# Minibinder mutations at a surface of dual specificity protein phosphatase 15

An arginine stands at the edge of a largely nonpolar patch on dual specificity protein phosphatase 15, the target of this 65-residue minibinder. All structures and binding effects described here were computed, and none was measured in a laboratory.

Target sequence: MGNGMTKVLPGLYLGNFIDAKDTDQLGRNKITHIISIHESPQPLLQDITYLRISVADAPEVPIKKHFKECINFIHCCRLNGGNCLVHCFAGISRSTTIVTAYVMTVTGLSWRDVLEAIKATRPIANPNPGFRQQLEEFGWGSSRKLRRQPEGRFGRSPLPAAGAARALL

Starting binder sequence: DVEELIEEIIRLAERLGKKNIELADKALFIIRLLKARYRKGKISREEFERALKMLIRFLSPSLNQ

The predicted pose of the binder on its target:
Amino acid sequence: MGNGMTKVLPGLYLGNFIDAKDTDQLGRNKITHIISIHESPQPLLQDITYLRISVADAPEVPIKKHFKECINFIHCCRLNGGNCLVHCFAGISRSTTIVTAYVMTVTGLSWRDVLEAIKATRPIANPNPGFRQQLEEFGWGSSRKLRRQPEGRFGRSPLPAAGAARALL
Amino acid sequence: DVEELIEEIIRLAERLGKKNIELADKALFIIRLLKARYRKGKISREEFERALKMLIRFLSPSLNQ
């Protein structure tokens, strides 16, 4: 699994520390932005914009306090035509948690549904139990607040009637 | 035909693009959920096709705006 970042959405990738250093993949996927979730990432390309988040992979760590900052970074990147890689050391727990929080915000889907979809293409994706609880709490309210913030970030998305979306799920 | 329905939804989502990134993203994730559930036997082929057709109907009016 060290040899490939996973495309989650157009402009959004999930990976490990090897993917973040793999200039061939970075070039092929036209990565312009990287969220690095651990202590050691080095900027290997001068035209890449970095956001560094120091978070251990432990259930009690409040990764949720980074959700808003990371979500805005990803969304701004994608709206401006960039491509973002979100990675941690193994690409299993921390980076998956951040990506899941983002997808919950942009789609309105639950963390369980988002993770199920991510696992279909990245089977190792597996937030630790504490991070899962934080995603659950985030889905109760905070993701909806971020969706409703002033325009240009998440505005202009009139969601379909709830009945239509529920019928599909 | 499931593959044709999926390709149509992808084309519709691409046309939405940045005009409605949230709707486009949701459509793509719903496809992945449906595929995963179909592979696990949690929904039938008929249920899968019906859900995909519903999604196309849902997306089509958004593009005509």

The binder initially met the target mainly through helix 2, with further contacts from helix 3. Each round mutated the working design, the best binder so far, and was judged against it.

## 1. E22K and D25W

In binder helix 2, E22 formed a salt bridge with target R147 and D25 with target R78, and both touched target V106. Predicted affinity fell far below that of the working design. No reliable pose emerged, plausibly because both charge pairs were broken. The pair was discarded.

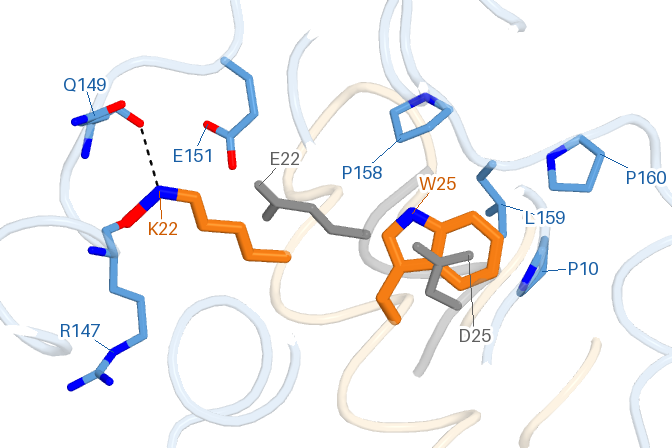
E22K and D25W near target P10, R147 and P160, with old side chains gray, new ones orange and target residues blue. Each close-up shows one of several predicted models, with close polar atoms joined by dashes; a bond that most other predictions lack is treated as absent in the text.

## 2. R32L

Binder R32, in helix 2, hydrogen-bonded to the backbone of target V8 and rested against A117. In comparison to the working design, R32L showed essentially no change in predicted affinity. Leucine only grazed the target, and the pose shifted, giving binder E7 a salt bridge with target R166. New contacts may have offset lost ones. R32 was kept.

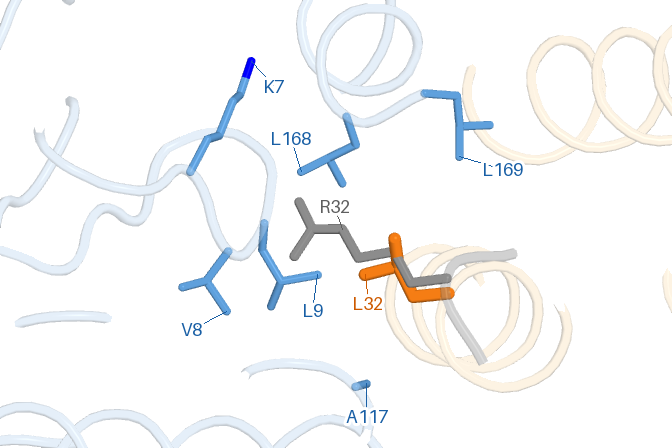
R32L beside target V8, A117 and L169.

## 3. E49K

Binder E49, in helix 3, had no persistent target contact. Reversing its charge left the modelled interaction about the same. Lysine also stayed clear of the target, which probably explained the indifference. E49 was kept.

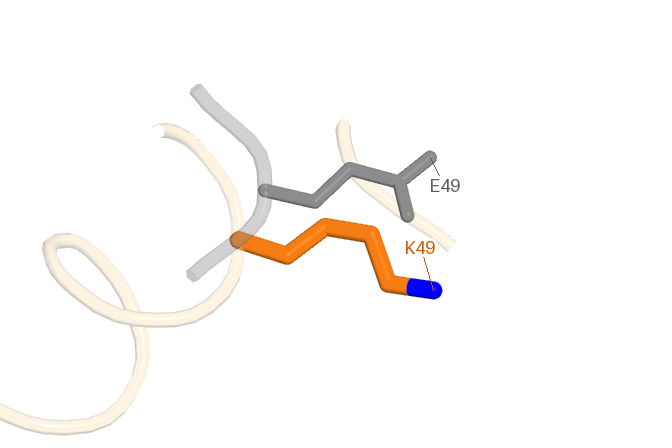
E49K, with no target residue near enough to draw.

## 4. F29R

Binder F29, in helix 2, lay against target V8, L9, V103, V114, A117 and I118. F29R rendered the binder far less potent in predicted binding. It had no dependable pose, probably because burying a charge in this nonpolar pocket was costly. It was rejected.

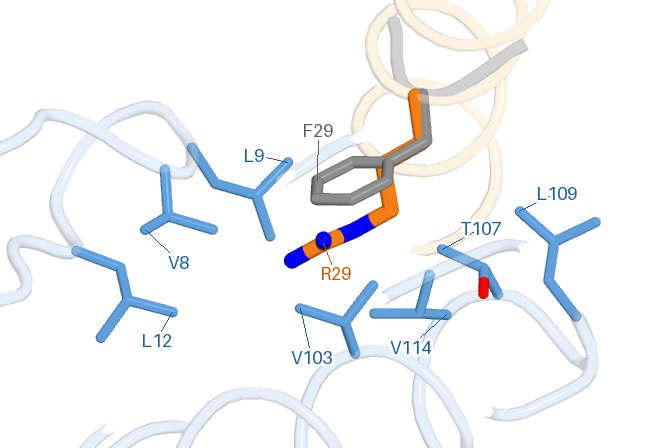
F29R laid onto the earlier pose, among target L9, V103 and V114.

## 5. L23Y and L33E

In binder helix 2, L23 touched target P160, and L33 covered target D113, E116 and A117. Introduced together, these mutations were a large setback for predicted binding. No pose could be trusted. Glutamate beside two target acids suggested repulsion, although the bulky tyrosine may have contributed. Neither was kept.

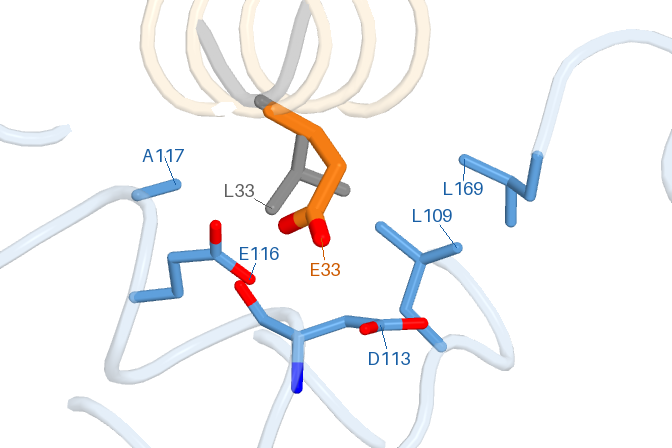
L33E laid onto the earlier pose, near target D113, E116 and A117.

## 6. D25K and I30L

Binder D25 paired with target R78, while I30, also in helix 2, touched target L168. The variant was predicted to be a far worse binder. Its placement was uncertain. Lysine facing an arginine seemed a likelier cause than the conservative leucine, but the two were not separated. Both were dropped.

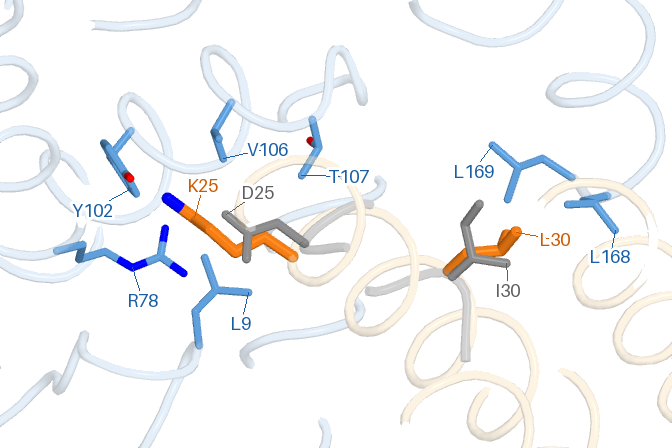
D25K and I30L laid onto the earlier pose, near target R78, V106 and L168.

## 7. I21D and K26N

In binder helix 2, I21 rested on target R78 and L79, and K26 on target T107. Computed affinity was greatly diminished by the pair. No convincing pose remained. Both replacements were short and polar, and may have removed packing while destabilizing the helix. The working design stood.

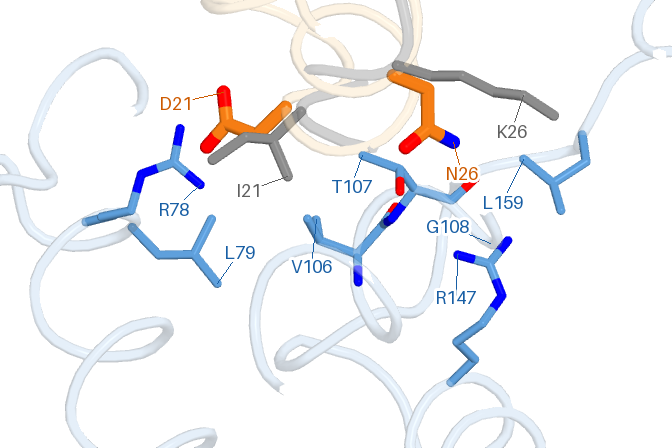
I21D and K26N laid onto the earlier pose, near target R78, L79 and T107.

## 8. R37L

Binder R37, in helix 2, formed salt bridges with target D113 and E116. Relative to the working design, R37L showed a large loss of predicted affinity. Leucine made no lasting target contact, suggesting that this acidic pair needed a long, positive partner. R37 was retained.

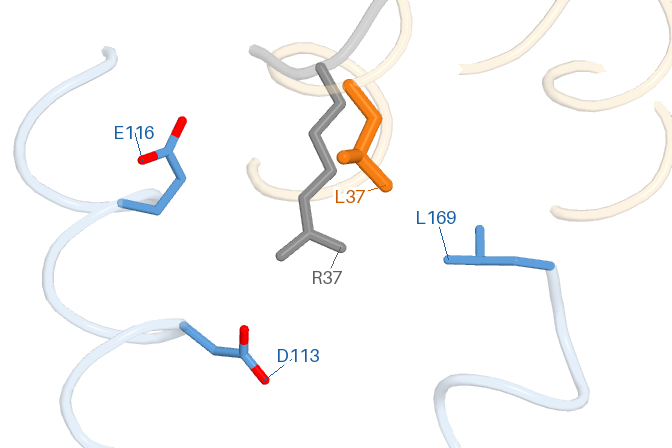
R37L near target D113, E116 and L169.

## 9. L33N and L55W

Binder L33 covered target D113, E116 and A117, and L55, in helix 3, touched target L168. The pair weakened the modelled interaction. Asparagine hydrogen-bonded to the backbone of target D113 and A117, tryptophan scarcely reached L168, and binder R37 lost its salt bridge with target E116. The new bonds apparently did not repay these losses. Both mutations were discarded.

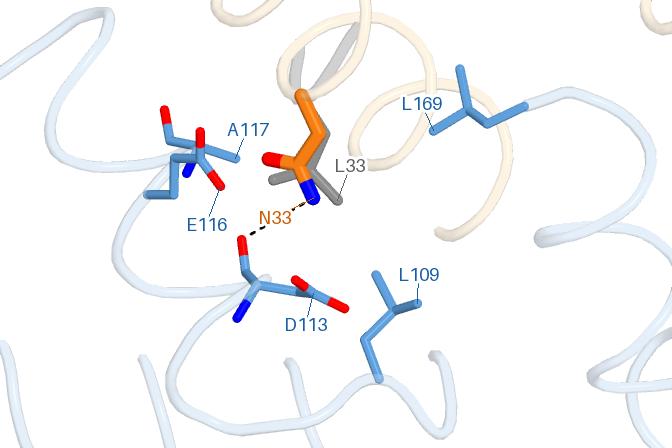
L33N beside target D113, E116 and A117.

## 10. L23T

Binder L23, early in helix 2, lay against target P160. L23T made the binder more potent in predicted binding. Threonine hydrogen-bonded to target S157 and packed against P158 and L159, while binder E22 gained a backbone hydrogen bond to target G155. A small side chain offering both hydroxyl and methyl groups seemed to suit this loop. L23T entered the working design.

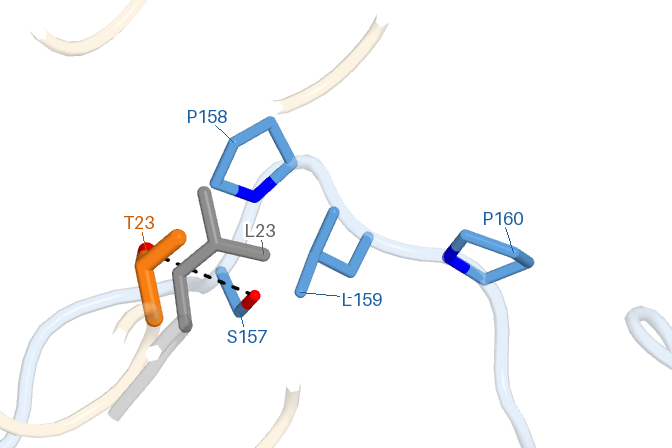
L23T beside target S157, P158, L159 and P160.

## 11. K18M and L33Q

Binder K18, in helix 1, brushed target R78 through G81, while L33 covered target D113, E116 and A117. Together, the mutations were a major setback for computed binding. No reliable pose was found. A polar residue at binder position 33 was again suspect, although K18M could not be excluded. Neither was adopted.

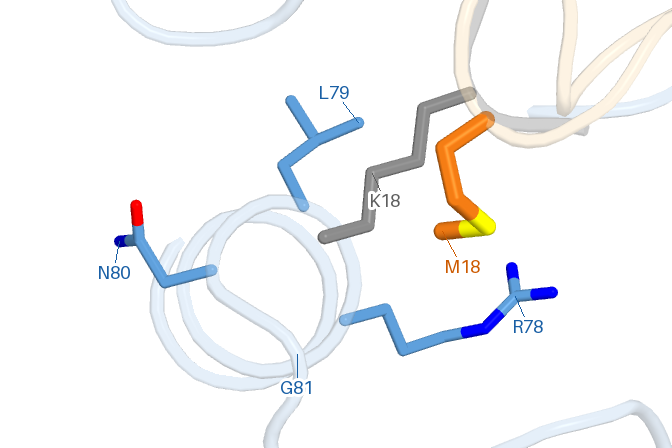
K18M laid onto the earlier pose, near target R78, L79, N80 and G81.

## 12. E14D and F29M

Binder E14, in helix 1, had no regular target contact, whereas F29 filled the pocket around target L9, V103 and V114. The variant was predicted to be a better binder. D14 stayed off the target, M29 touched L9 and V103, and binder R32 gained packing against target V8. Flexible, nonpolar methionine may have settled more easily than the ring, but the reduced pocket contacts did not explain the gain, and neither mutation was isolated. Both were carried forward.

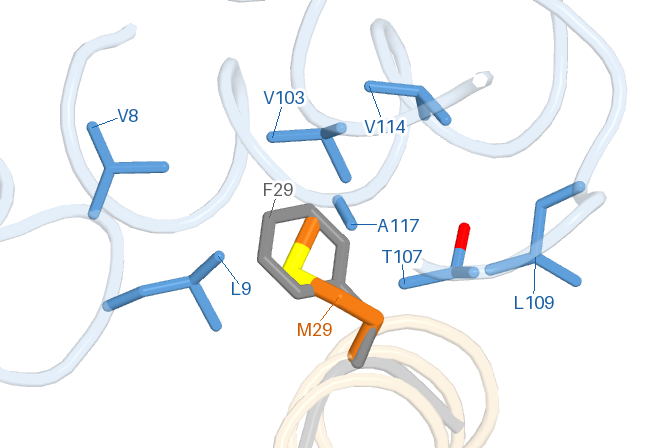
F29M among target V8, L9, V103 and V114.

## 13. L33M

Binder L33 still lay across target D113, E116 and A117. With L33M, predicted affinity dropped below that of the working design. Methionine no longer packed against E116, and binder K40 lost its salt bridge to that residue. Together with the polar substitutions, this suggested that leucine's shape mattered as well as its hydrophobicity. L33 stayed.

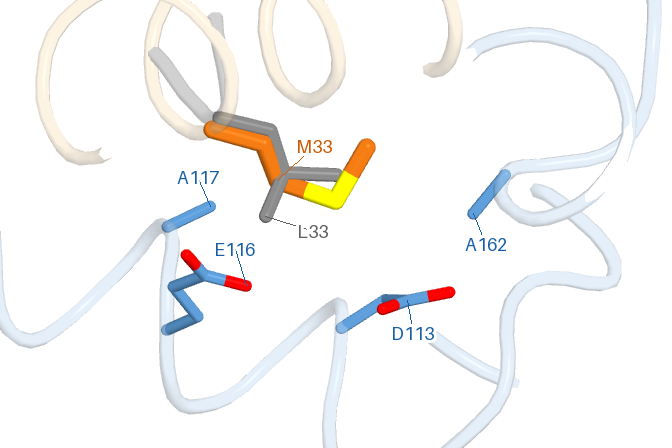
L33M beside target D113, E116 and A117.

## 14. R32K

Binder R32 touched target V8 and A117 and hydrogen-bonded to the V8 backbone. Compared with the working design, R32K showed about the same predicted affinity. Lysine kept only the A117 contact. As with R32L, the hydrogen bond appeared dispensable. The mutation was not adopted.

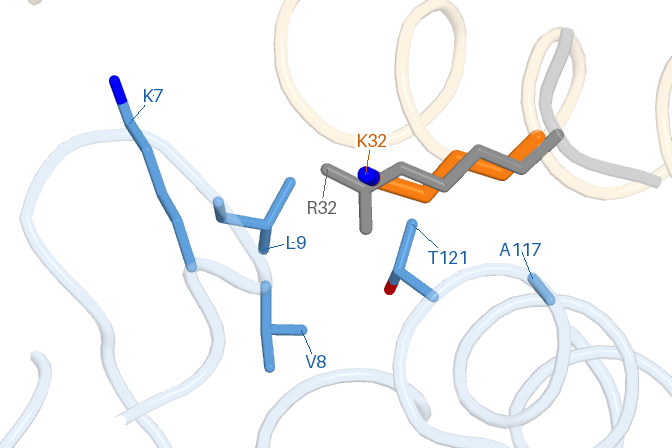
R32K near target V8, A117 and T121.

## 15. K26R

Binder K26 now touched target T107 and L159 and hydrogen-bonded to the backbone of L159 and P160. K26R weakened the predicted interaction. Arginine added hydrogen bonds to target T107 and S157 but brought its charge near target R147, and repulsion may have outweighed them. It was rejected.

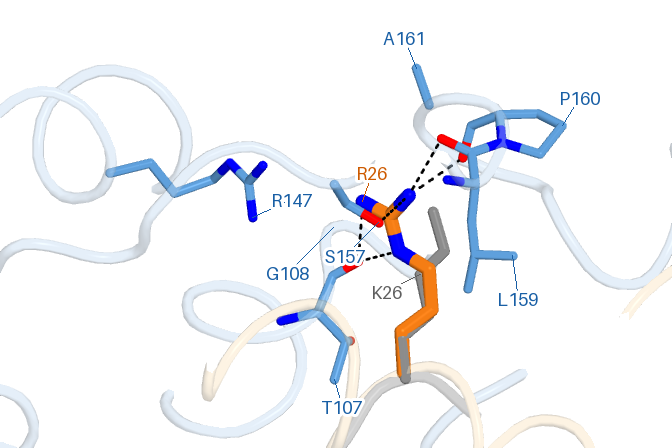
K26R near target T107, R147, S157 and L159.

## 16. M54Q and L59N

Binder M54 and L59, in helix 3, rested on target L168 and L159, respectively. The pair rendered the binder less potent in modelled binding. Glutamine met target A164 and hydrogen-bonded to its backbone, asparagine only skimmed L159, and binder K26 lost its backbone hydrogen bonds to the target. Polar groups were probably poor partners for these two leucines. Both mutations were dropped.

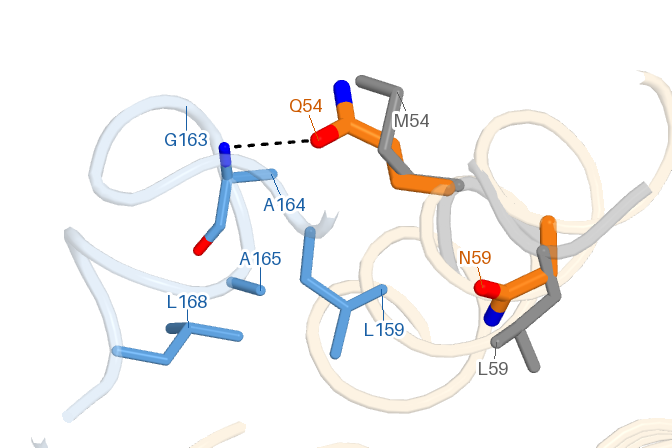
M54Q and L59N near target L159, A164 and L168.

## 17. N20D and K26L

Binder N20, in the loop before helix 2, grazed target R156, while K26 lay against target T107 and L159. Introduced together, the mutations were an improvement for predicted binding. D20 made little contact, but L26 packed against target T107, L109, A162 and R166, and binder E22 regained its salt bridge with target R147. Added nonpolar packing and less positive charge near target arginines may both have helped, though neither mutation was tested alone. Both joined the working design.

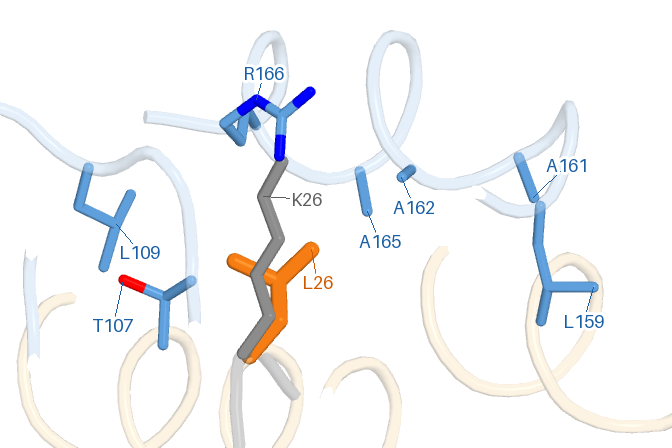
K26L among target T107, L109, A162 and R166.

## 18. L28F and R32L

In binder helix 2, L28 touched target P10, and R32 hydrogen-bonded to the backbone of target V8. The variant was computed to be a far worse binder. F28 spread across target K7 through P10, and L32 met A117 and T121, but binder E22 and D25 lost contact with target V106. Since R32L alone had been neutral in an earlier design, the ring was the likelier cause. Neither was kept.

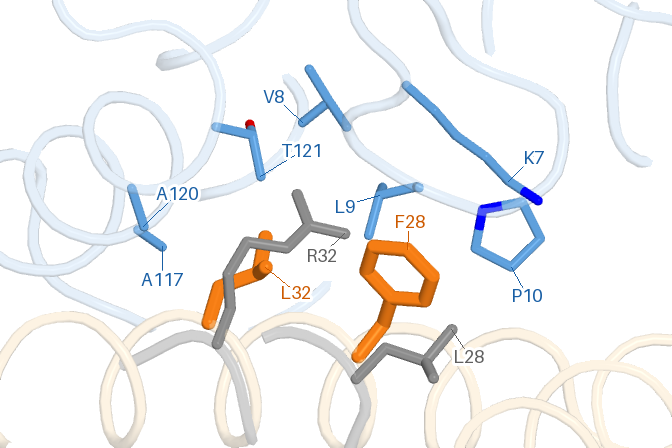
L28F and R32L near target V8, P10, A117 and T121.

## 19. I21M and L28F

Binder I21 rested on target R78 and L79, and L28 on target P10. Predicted affinity was sharply reduced from that of the working design. Both replacements kept those partners, yet binder E22 lost target V106, F154 and G155. E22 lost packing in both L28F variants, suggesting that the ring displaced helix 2, although L28F was never tried alone. The pair was discarded.

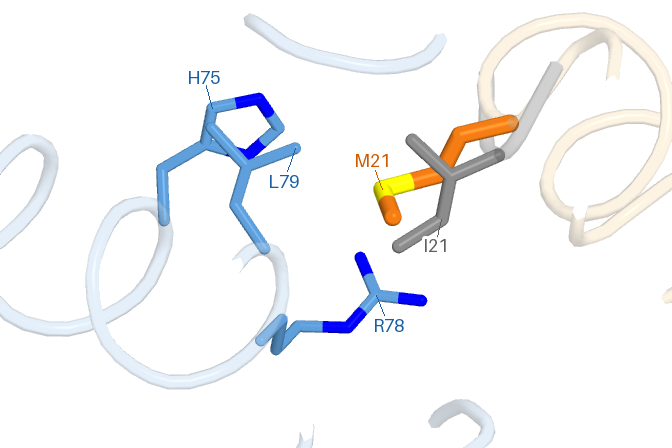
I21M beside target H75, R78 and L79.

## Final design and what the target favored

The best design came from round 17 and carried E14D, N20D, L23T, K26L and F29M. It was predicted to bind far better than the starting design, with a confidently modelled interface.

Final binder sequence: DVEELIEEIIRLADRLGKKDIETADLALMIIRLLKARYRKGKISREEFERALKMLIRFLSPSLNQ

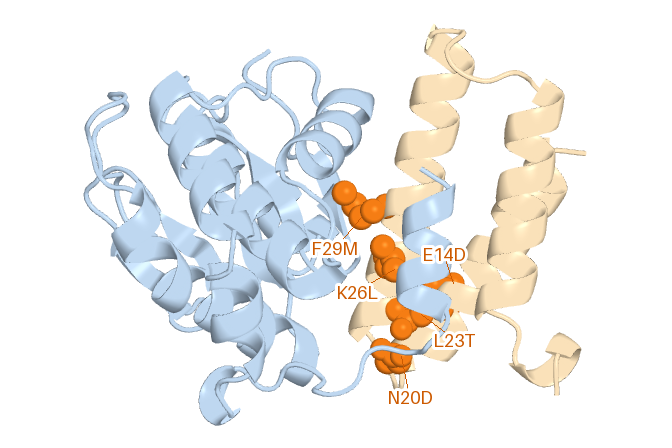
The final complex, with the target pale blue, the binder pale orange and side chains differing from the start as orange spheres.

The predictions favored a nonpolar face on binder helix 2. Methionine at position 29 occupied the pocket of target L9, V103 and V114, with leucine at 26 against target T107 and L109, leucine at 28 against target P10, and leucine at 33 over target A117. Binder I21 covered target R78 and L79, while nonpolar M54, L55 and F58 in helix 3 met target L168.

Around this face, the predictions favored complementary charges: binder E22 and D25 toward target R147 and R78, and binder R37 and K40 toward the acidic D113 and E116 patch. Small, polar threonine at binder position 23 suited the target loop around L159, and positions 32 and 49 tolerated the changes tried there alone.

The models argued against arginine at binder positions 26 or 29, removal of the salt bridges, and replacement of L33. Less certainly, because these came in paired mutations, they disfavored an aromatic ring at position 28 and polar residues at 21, 54 or 59.